# Mutations in a minibinder directed at an actinomycete acyltransferase

A tryptophan stood out on the chosen face of an acyltransferase from Actinomycetota, set among loops rich in glycine and alanine and flanked by arginines. A 63-residue helical minibinder was modelled against this face. All structures and binding outcomes described here were computational estimates, and none was measured.

Target sequence: MPVRTQVDRTTSADRQRRANALGVLLSPRAWRHIAAAIGMLGFDTIEQDNIHKDKSVRMSPSVSVRNGTRISIGAGSEIGQGCHLWAGDTVGRIDIGSHALFAPNVFVTSSNYRFDDGSGPVMHQAREERDVWIGDNTWLGAGVVVVAGARIGHGAIVAAGAVVTGDIPDFSVAAGIPARVVRMRNEEPIASR

Starting binder: MDDKEFLKRSMEPDYENFMEIKDELTEDEKEIFKGVFRENMEYAREHGWEDDFREIMEKAEAV

Computed backbone of the complex, before any changes:
Amino acid sequence: MPVRTQVDRTTSADRQRRANALGVLLSPRAWRHIAAAIGMLGFDTIEQDNIHKDKSVRMSPSVSVRNGTRISIGAGSEIGQGCHLWAGDTVGRIDIGSHALFAPNVFVTSSNYRFDDGSGPVMHQAREERDVWIGDNTWLGAGVVVVAGARIGHGAIVAAGAVVTGDIPDFSVAAGIPARVVRMRNEEPIASR
Amino acid sequence: MDDKEFLKRSMEPDYENFMEIKDELTEDEKEIFKGVFRENMEYAREHGWEDDFREIMEKAEAV
């Protein structure tokens, strides 16, 4: 008698998790739409000047900054075009270490919509502010999203398109939505300048 | 900052990281990477830069 073939539980479970996430929110496309909609409201190089940053920091003029006085960036870091650094309106900070390299279109916010409210579209829900910490010698790939309360450890690599919602350990490689550790780095930091 | 140079400088490490970890990824996660590369190529096309980026995009699509 043939053994009952395991239904592809990975694919079925993935569909179920996505359906459940829609009840709580957010898909990768929703995060991109949120960033795009907010970006249309303002693009402010004056707020770039409000950031507490070392003079060696390189930042594309196209980087959108909100509440730059609650943002710090360490020496040697580079922030690519189309990135968003949106600190909270009241208390949420964004602290970025030295030699952090942000590929284009990285979105960082220290203010989240409350996912468990469920009362309407994400952009109309109440906000919660929590600090974001991004360590030294990090690589954030293109299109990465980092939400309030996330901590990215020293020497970590975040793969392009990932959504970081929690802690990424030092010297790890994380990927996916939500980001998960997929391996540990063996040796060389990606950015050393 | 030169946006063209910066985009080029960032795409190769993103590709190299993807190739290093791709066997650890689900198919949906692989599609996330491919989508990002497509978006970057569209950006390059809008600025008339796509010839400089064609090789990296072709490598990504071959995966």

The binder's first helix ran past that tryptophan, target W139, while its second lay against target A142, A160 and G161. Each round was built on, and compared with, the best design so far, termed the baseline.

## L to I at position 7 and F to Y at position 33

With I7 and Y33, predicted affinity fell far below the baseline. Binder I7 pressed against target Q81 and P104, which leucine had only grazed, and Y33 added target A159 to the existing A160 contact. Meanwhile, binder F6 lost target F102 and A103, suggesting a disturbance along the first helix.

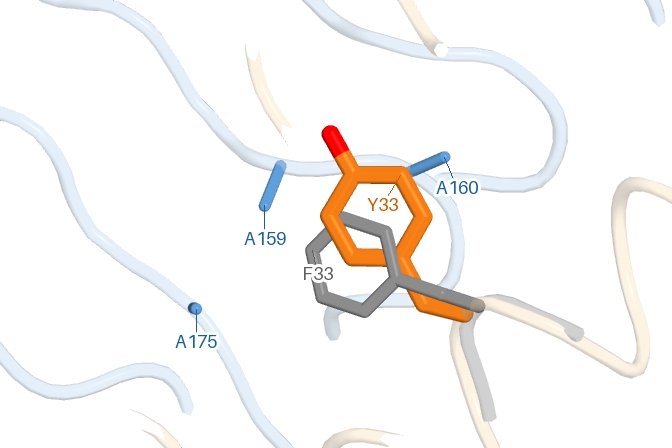
F to Y at position 33 beside target A159, A160 and A175, with the old side chain gray, the new orange and target residues blue. These views use one predicted model apiece and draw its polar contacts as dashes; the description keeps to bonds found in a majority of the models.

## F to L at position 6 and E to K at position 29

Checked computationally, the L6 and K29 pair looked like a severe downgrade, with no reliable docking arrangement. Binder F6 had rested on target G80, F102, A103 and P104, and E29 had formed a salt bridge with target R180. Losing the ring and reversing the charge were both plausible causes.

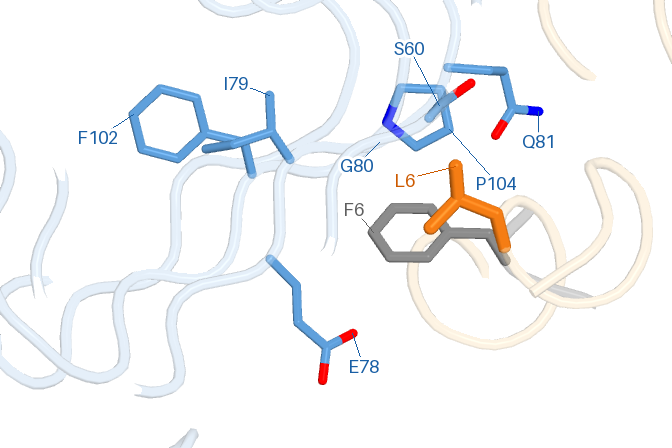
F to L at position 6, overlaid on the earlier pose near target G80, Q81, F102 and P104.

## R to H at position 9 and F to Y at position 33

For H9 with Y33, modelled binding deteriorated. The shorter, mostly neutral histidine gave up the salt bridge from binder R9 to target E78. Y33 again reached target A159, but its own effect could not be separated.

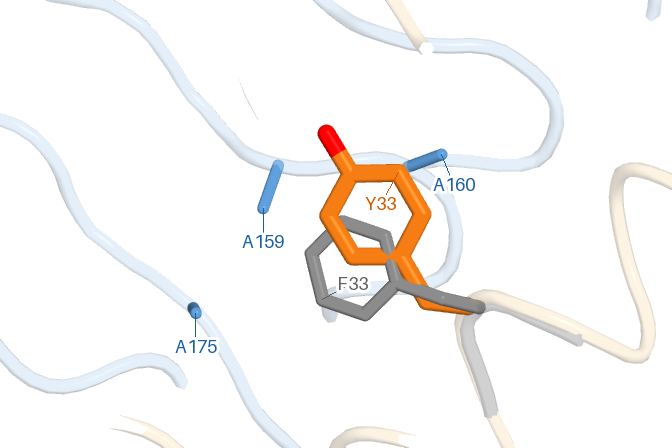
F to Y at position 33 beside target A159, A160 and A175.

## D to T at position 3 and E to H at position 24

The T3 and H24 variant was predicted to bind much worse and could not be placed with confidence. Binder D3 had hydrogen-bonded to target S60 and, through a backbone interaction, Q81, while E24 had a backbone hydrogen bond with target R180. Removing acidic groups near target arginines may have contributed.

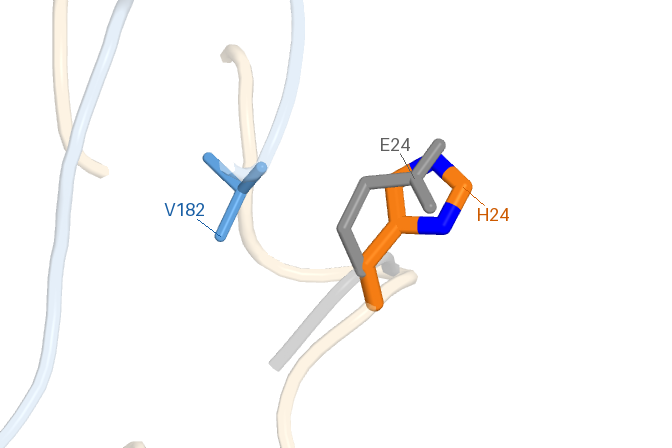
E to H at position 24, overlaid on the earlier pose near target V182.

## L to V at position 7 and E to R at position 39

Together, V7 and R39 were classed as reducing predicted affinity. Binder E39 had paired with target R32, whereas arginine found no stable partner. Valine met target Q81 and P104 and, as with isoleucine, binder F6 lost target F102 and A103. Branching close to the backbone may suit this helical position poorly.

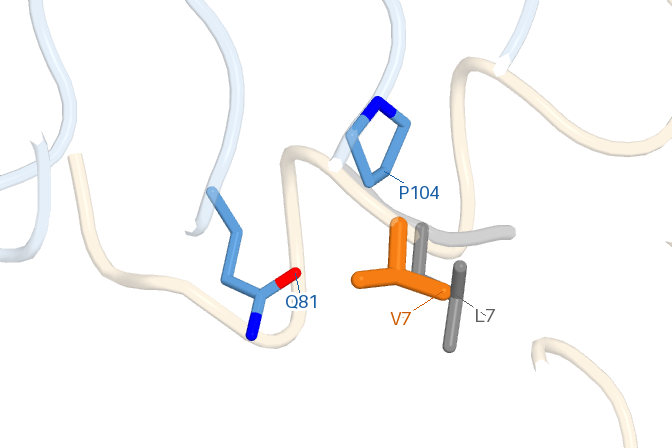
L to V at position 7 beside target Q81 and P104.

## M to F at position 1 and E to S at position 46

With F1 and S46, predicted affinity improved, and the pair entered the baseline. Binder M1 had touched target R58 and S60; phenylalanine kept these and added M59, perhaps because a flat ring covered the loop better. Neither residue at position 46 contacted the target steadily. The contacts thus pointed to F1, although the mutations were never tested apart.

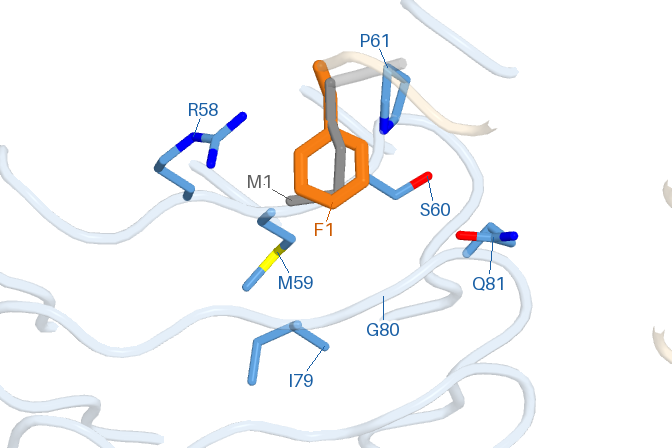
M to F at position 1 beside target R58, M59, S60 and P61.

## D to Q at position 3 and D to L at position 14

In the model, Q3 with L14 looked like a major downgrade and yielded no dependable pose. Binder D3 had lain against target Q81. D14 had hydrogen-bonded to target W139 and the backbone of A142, interactions that a leucine side chain cannot make.

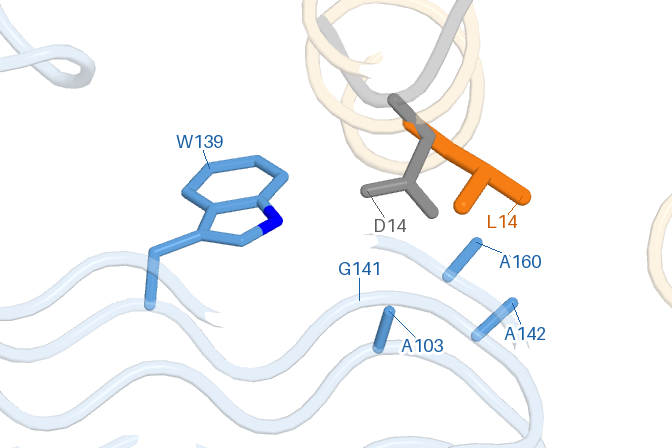
D to L at position 14, overlaid on the earlier pose near target W139, G141, A142 and A160.

## R to W at position 9 and V to Y at position 36

For W9 with Y36, computed binding deteriorated sharply, leaving the placement uncertain. Tryptophan removed the charge that paired binder R9 with target E78. Binder V36 had sat against target A142, where a tyrosine may have been too large.

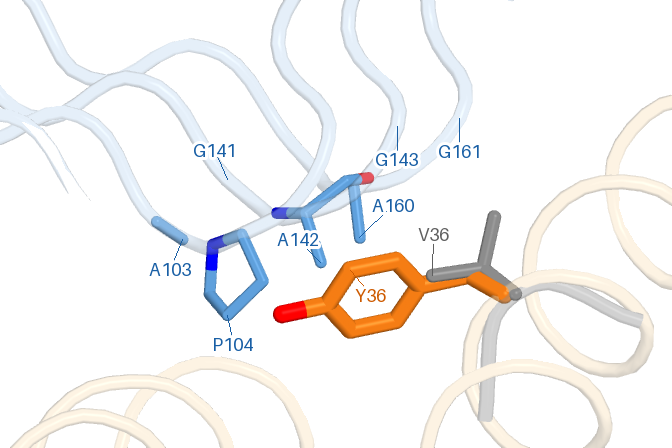
V to Y at position 36, overlaid on the earlier pose near target A142, G143, A160 and G161.

## P to I at position 13

The I13 variant was predicted to bind far worse, without a credible pose. Binder P13 had packed against target W139, and this single mutation showed its importance in the model. Proline's compact ring sits well on aromatic faces, and its constraint on the backbone may also have positioned the neighbouring D14.

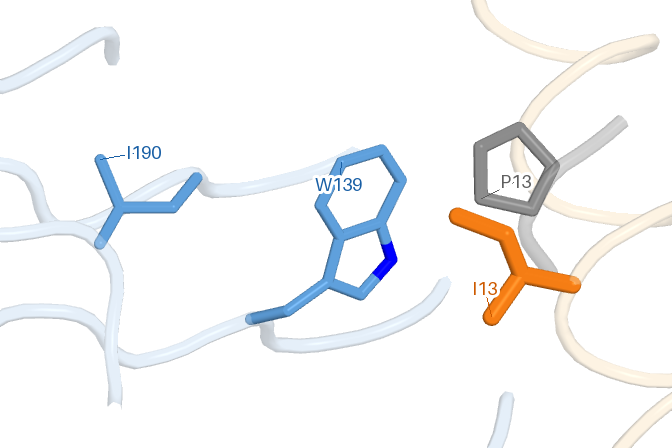
P to I at position 13 beside target W139 and I190.

## N to Q at position 17

Q17 was classed as lowering predicted affinity. The longer amide packed against target I157 and V173, which asparagine had only brushed. However, binder E29 lost its hydrogen bond to the target I177 backbone, and binder Y43 left target Q81. The extra length may have shifted the binder, though the contacts gave no clear explanation.

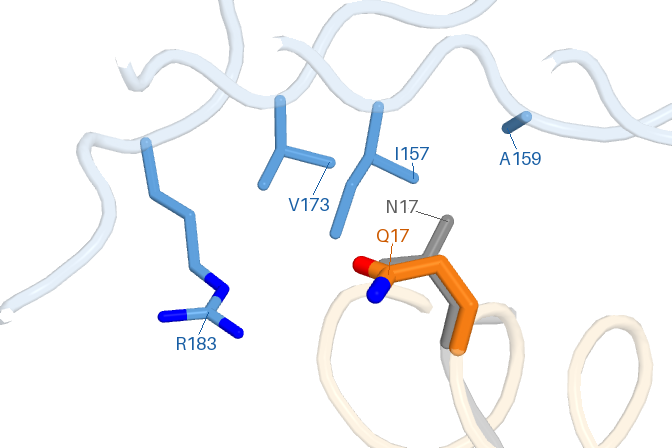
N to Q at position 17 beside target I157, A159, V173 and R183.

## F to Q at position 1 and L to Y at position 25

With Q1 and Y25, predicted affinity diminished. Glutamine lost the hold of binder F1 on target R58, M59 and S60, consistent with a preference for a nonpolar group there. Y25 settled against target A175, which leucine had scarcely reached, without rescuing the pair.

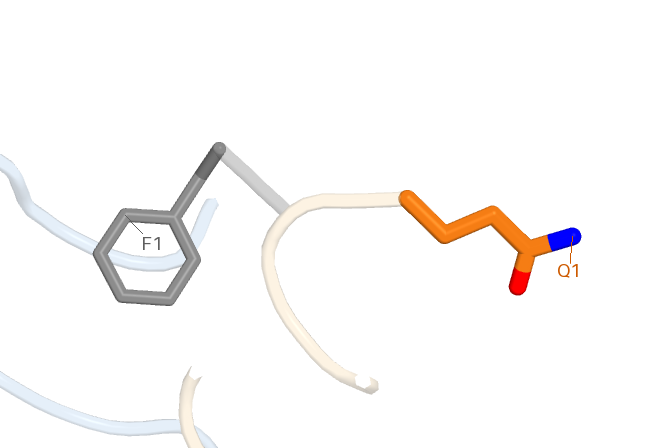
F to Q at position 1, with the old binder overlaid on the new pose and no target residue near enough to draw.

## S to I at position 10 and P to I at position 13

On computation, I10 with I13 looked like a steep downgrade, with no trustworthy pose. Binder S10 had fitted against target A103 and W139, where isoleucine might be crowded. Since replacing P13 alone had already been as disruptive, little could be inferred about position 10.

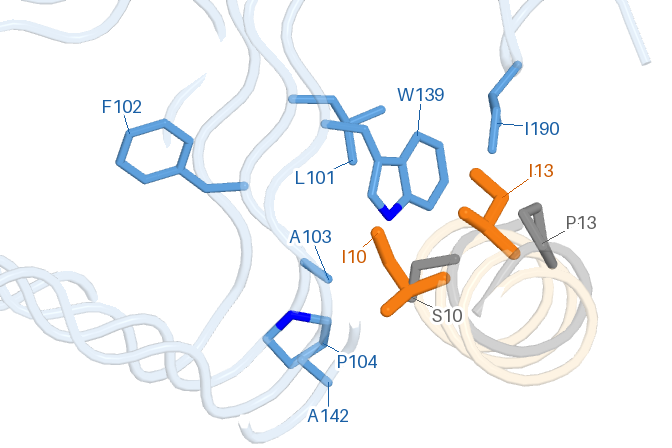
S to I at position 10 and P to I at position 13, overlaid on the earlier pose near target A103, P104 and W139.

## D to N at position 14 and I to Y at position 21

For N14 with Y21, predicted binding worsened greatly, and no convincing arrangement emerged. Asparagine kept the size of binder D14 but lacked its charge, probably making it a poorer acceptor for target W139 and the A142 backbone. Alternatively, tyrosine may have overfilled the space where binder I21 met target V182.

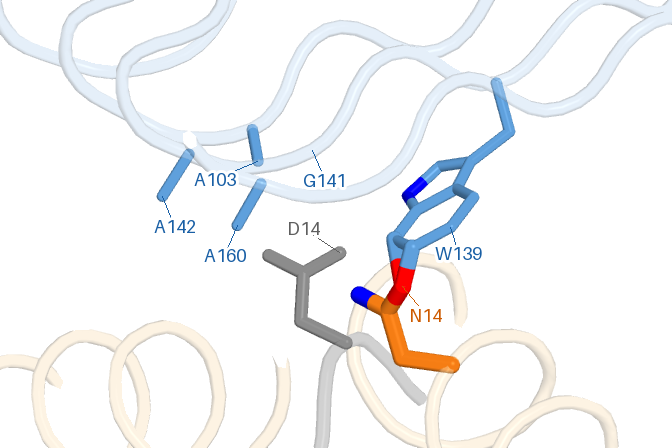
D to N at position 14 beside target W139, G141, A142 and A160.

## F to L at position 6

The L6 variant was expected to bind much worse. Binder F6 had covered target G80, L101, A103 and P104, whereas leucine merely grazed Q81. Hydrophobicity alone therefore seemed insufficient, and this patch apparently needed the reach and flat face of a ring.

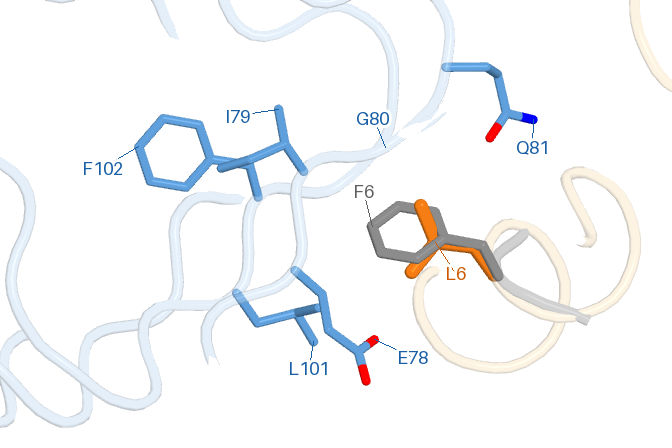
F to L at position 6 near target G80, Q81, L101 and F102, with the old binder overlaid on the new pose.

## F to M at position 33

M33 was classed as enhancing predicted affinity and was carried forward. Methionine kept the contact with target A160 and added A159, while binder D14 regained packing on target W139 and V36 on target A160. Tyrosine had also reached A159, so the benefit may have come from a slim, flexible chain letting its neighbours settle.

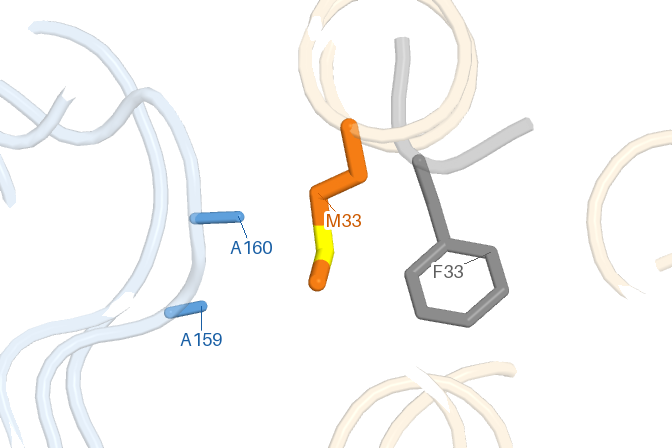
F to M at position 33 beside target A159 and A160.

## The resulting design and the preferences of the site

The best design carried F1, M33 and S46. It had a confidently modelled interface and was predicted to bind far better than the starting binder.

Final binder: FDDKEFLKRSMEPDYENFMEIKDELTEDEKEIMKGVFRENMEYARSHGWEDDFREIMEKAEAV

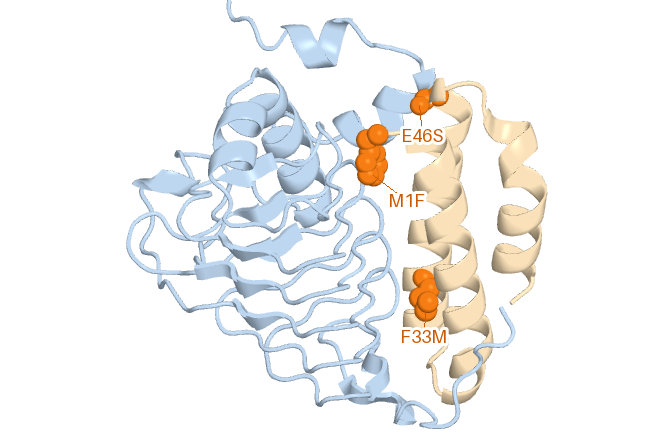
The final complex, with the target pale blue, the binder pale orange and side chains differing from the start as orange spheres.

On the evidence of single mutations, the predictions favored a binder with proline at position 13 against target W139, an aromatic ring at 6 over target G80, A103 and P104, and flexible methionine at 33 against target A159 and A160. They preferred asparagine to the longer glutamine at 17.

Paired mutations gave more tentative support to phenylalanine at binder position 1, aspartate at 3 and 14, and modest nonpolar side chains at 21 and 36. Complementary charges also appeared useful: binder R9 met target E78, while binder E20, E29 and E39 ended up paired with target R183, R180 and R29, respectively. The predictions argued against removing or reversing such charges, introducing isoleucine or valine at 7, and placing bulky rings at 21 or 36.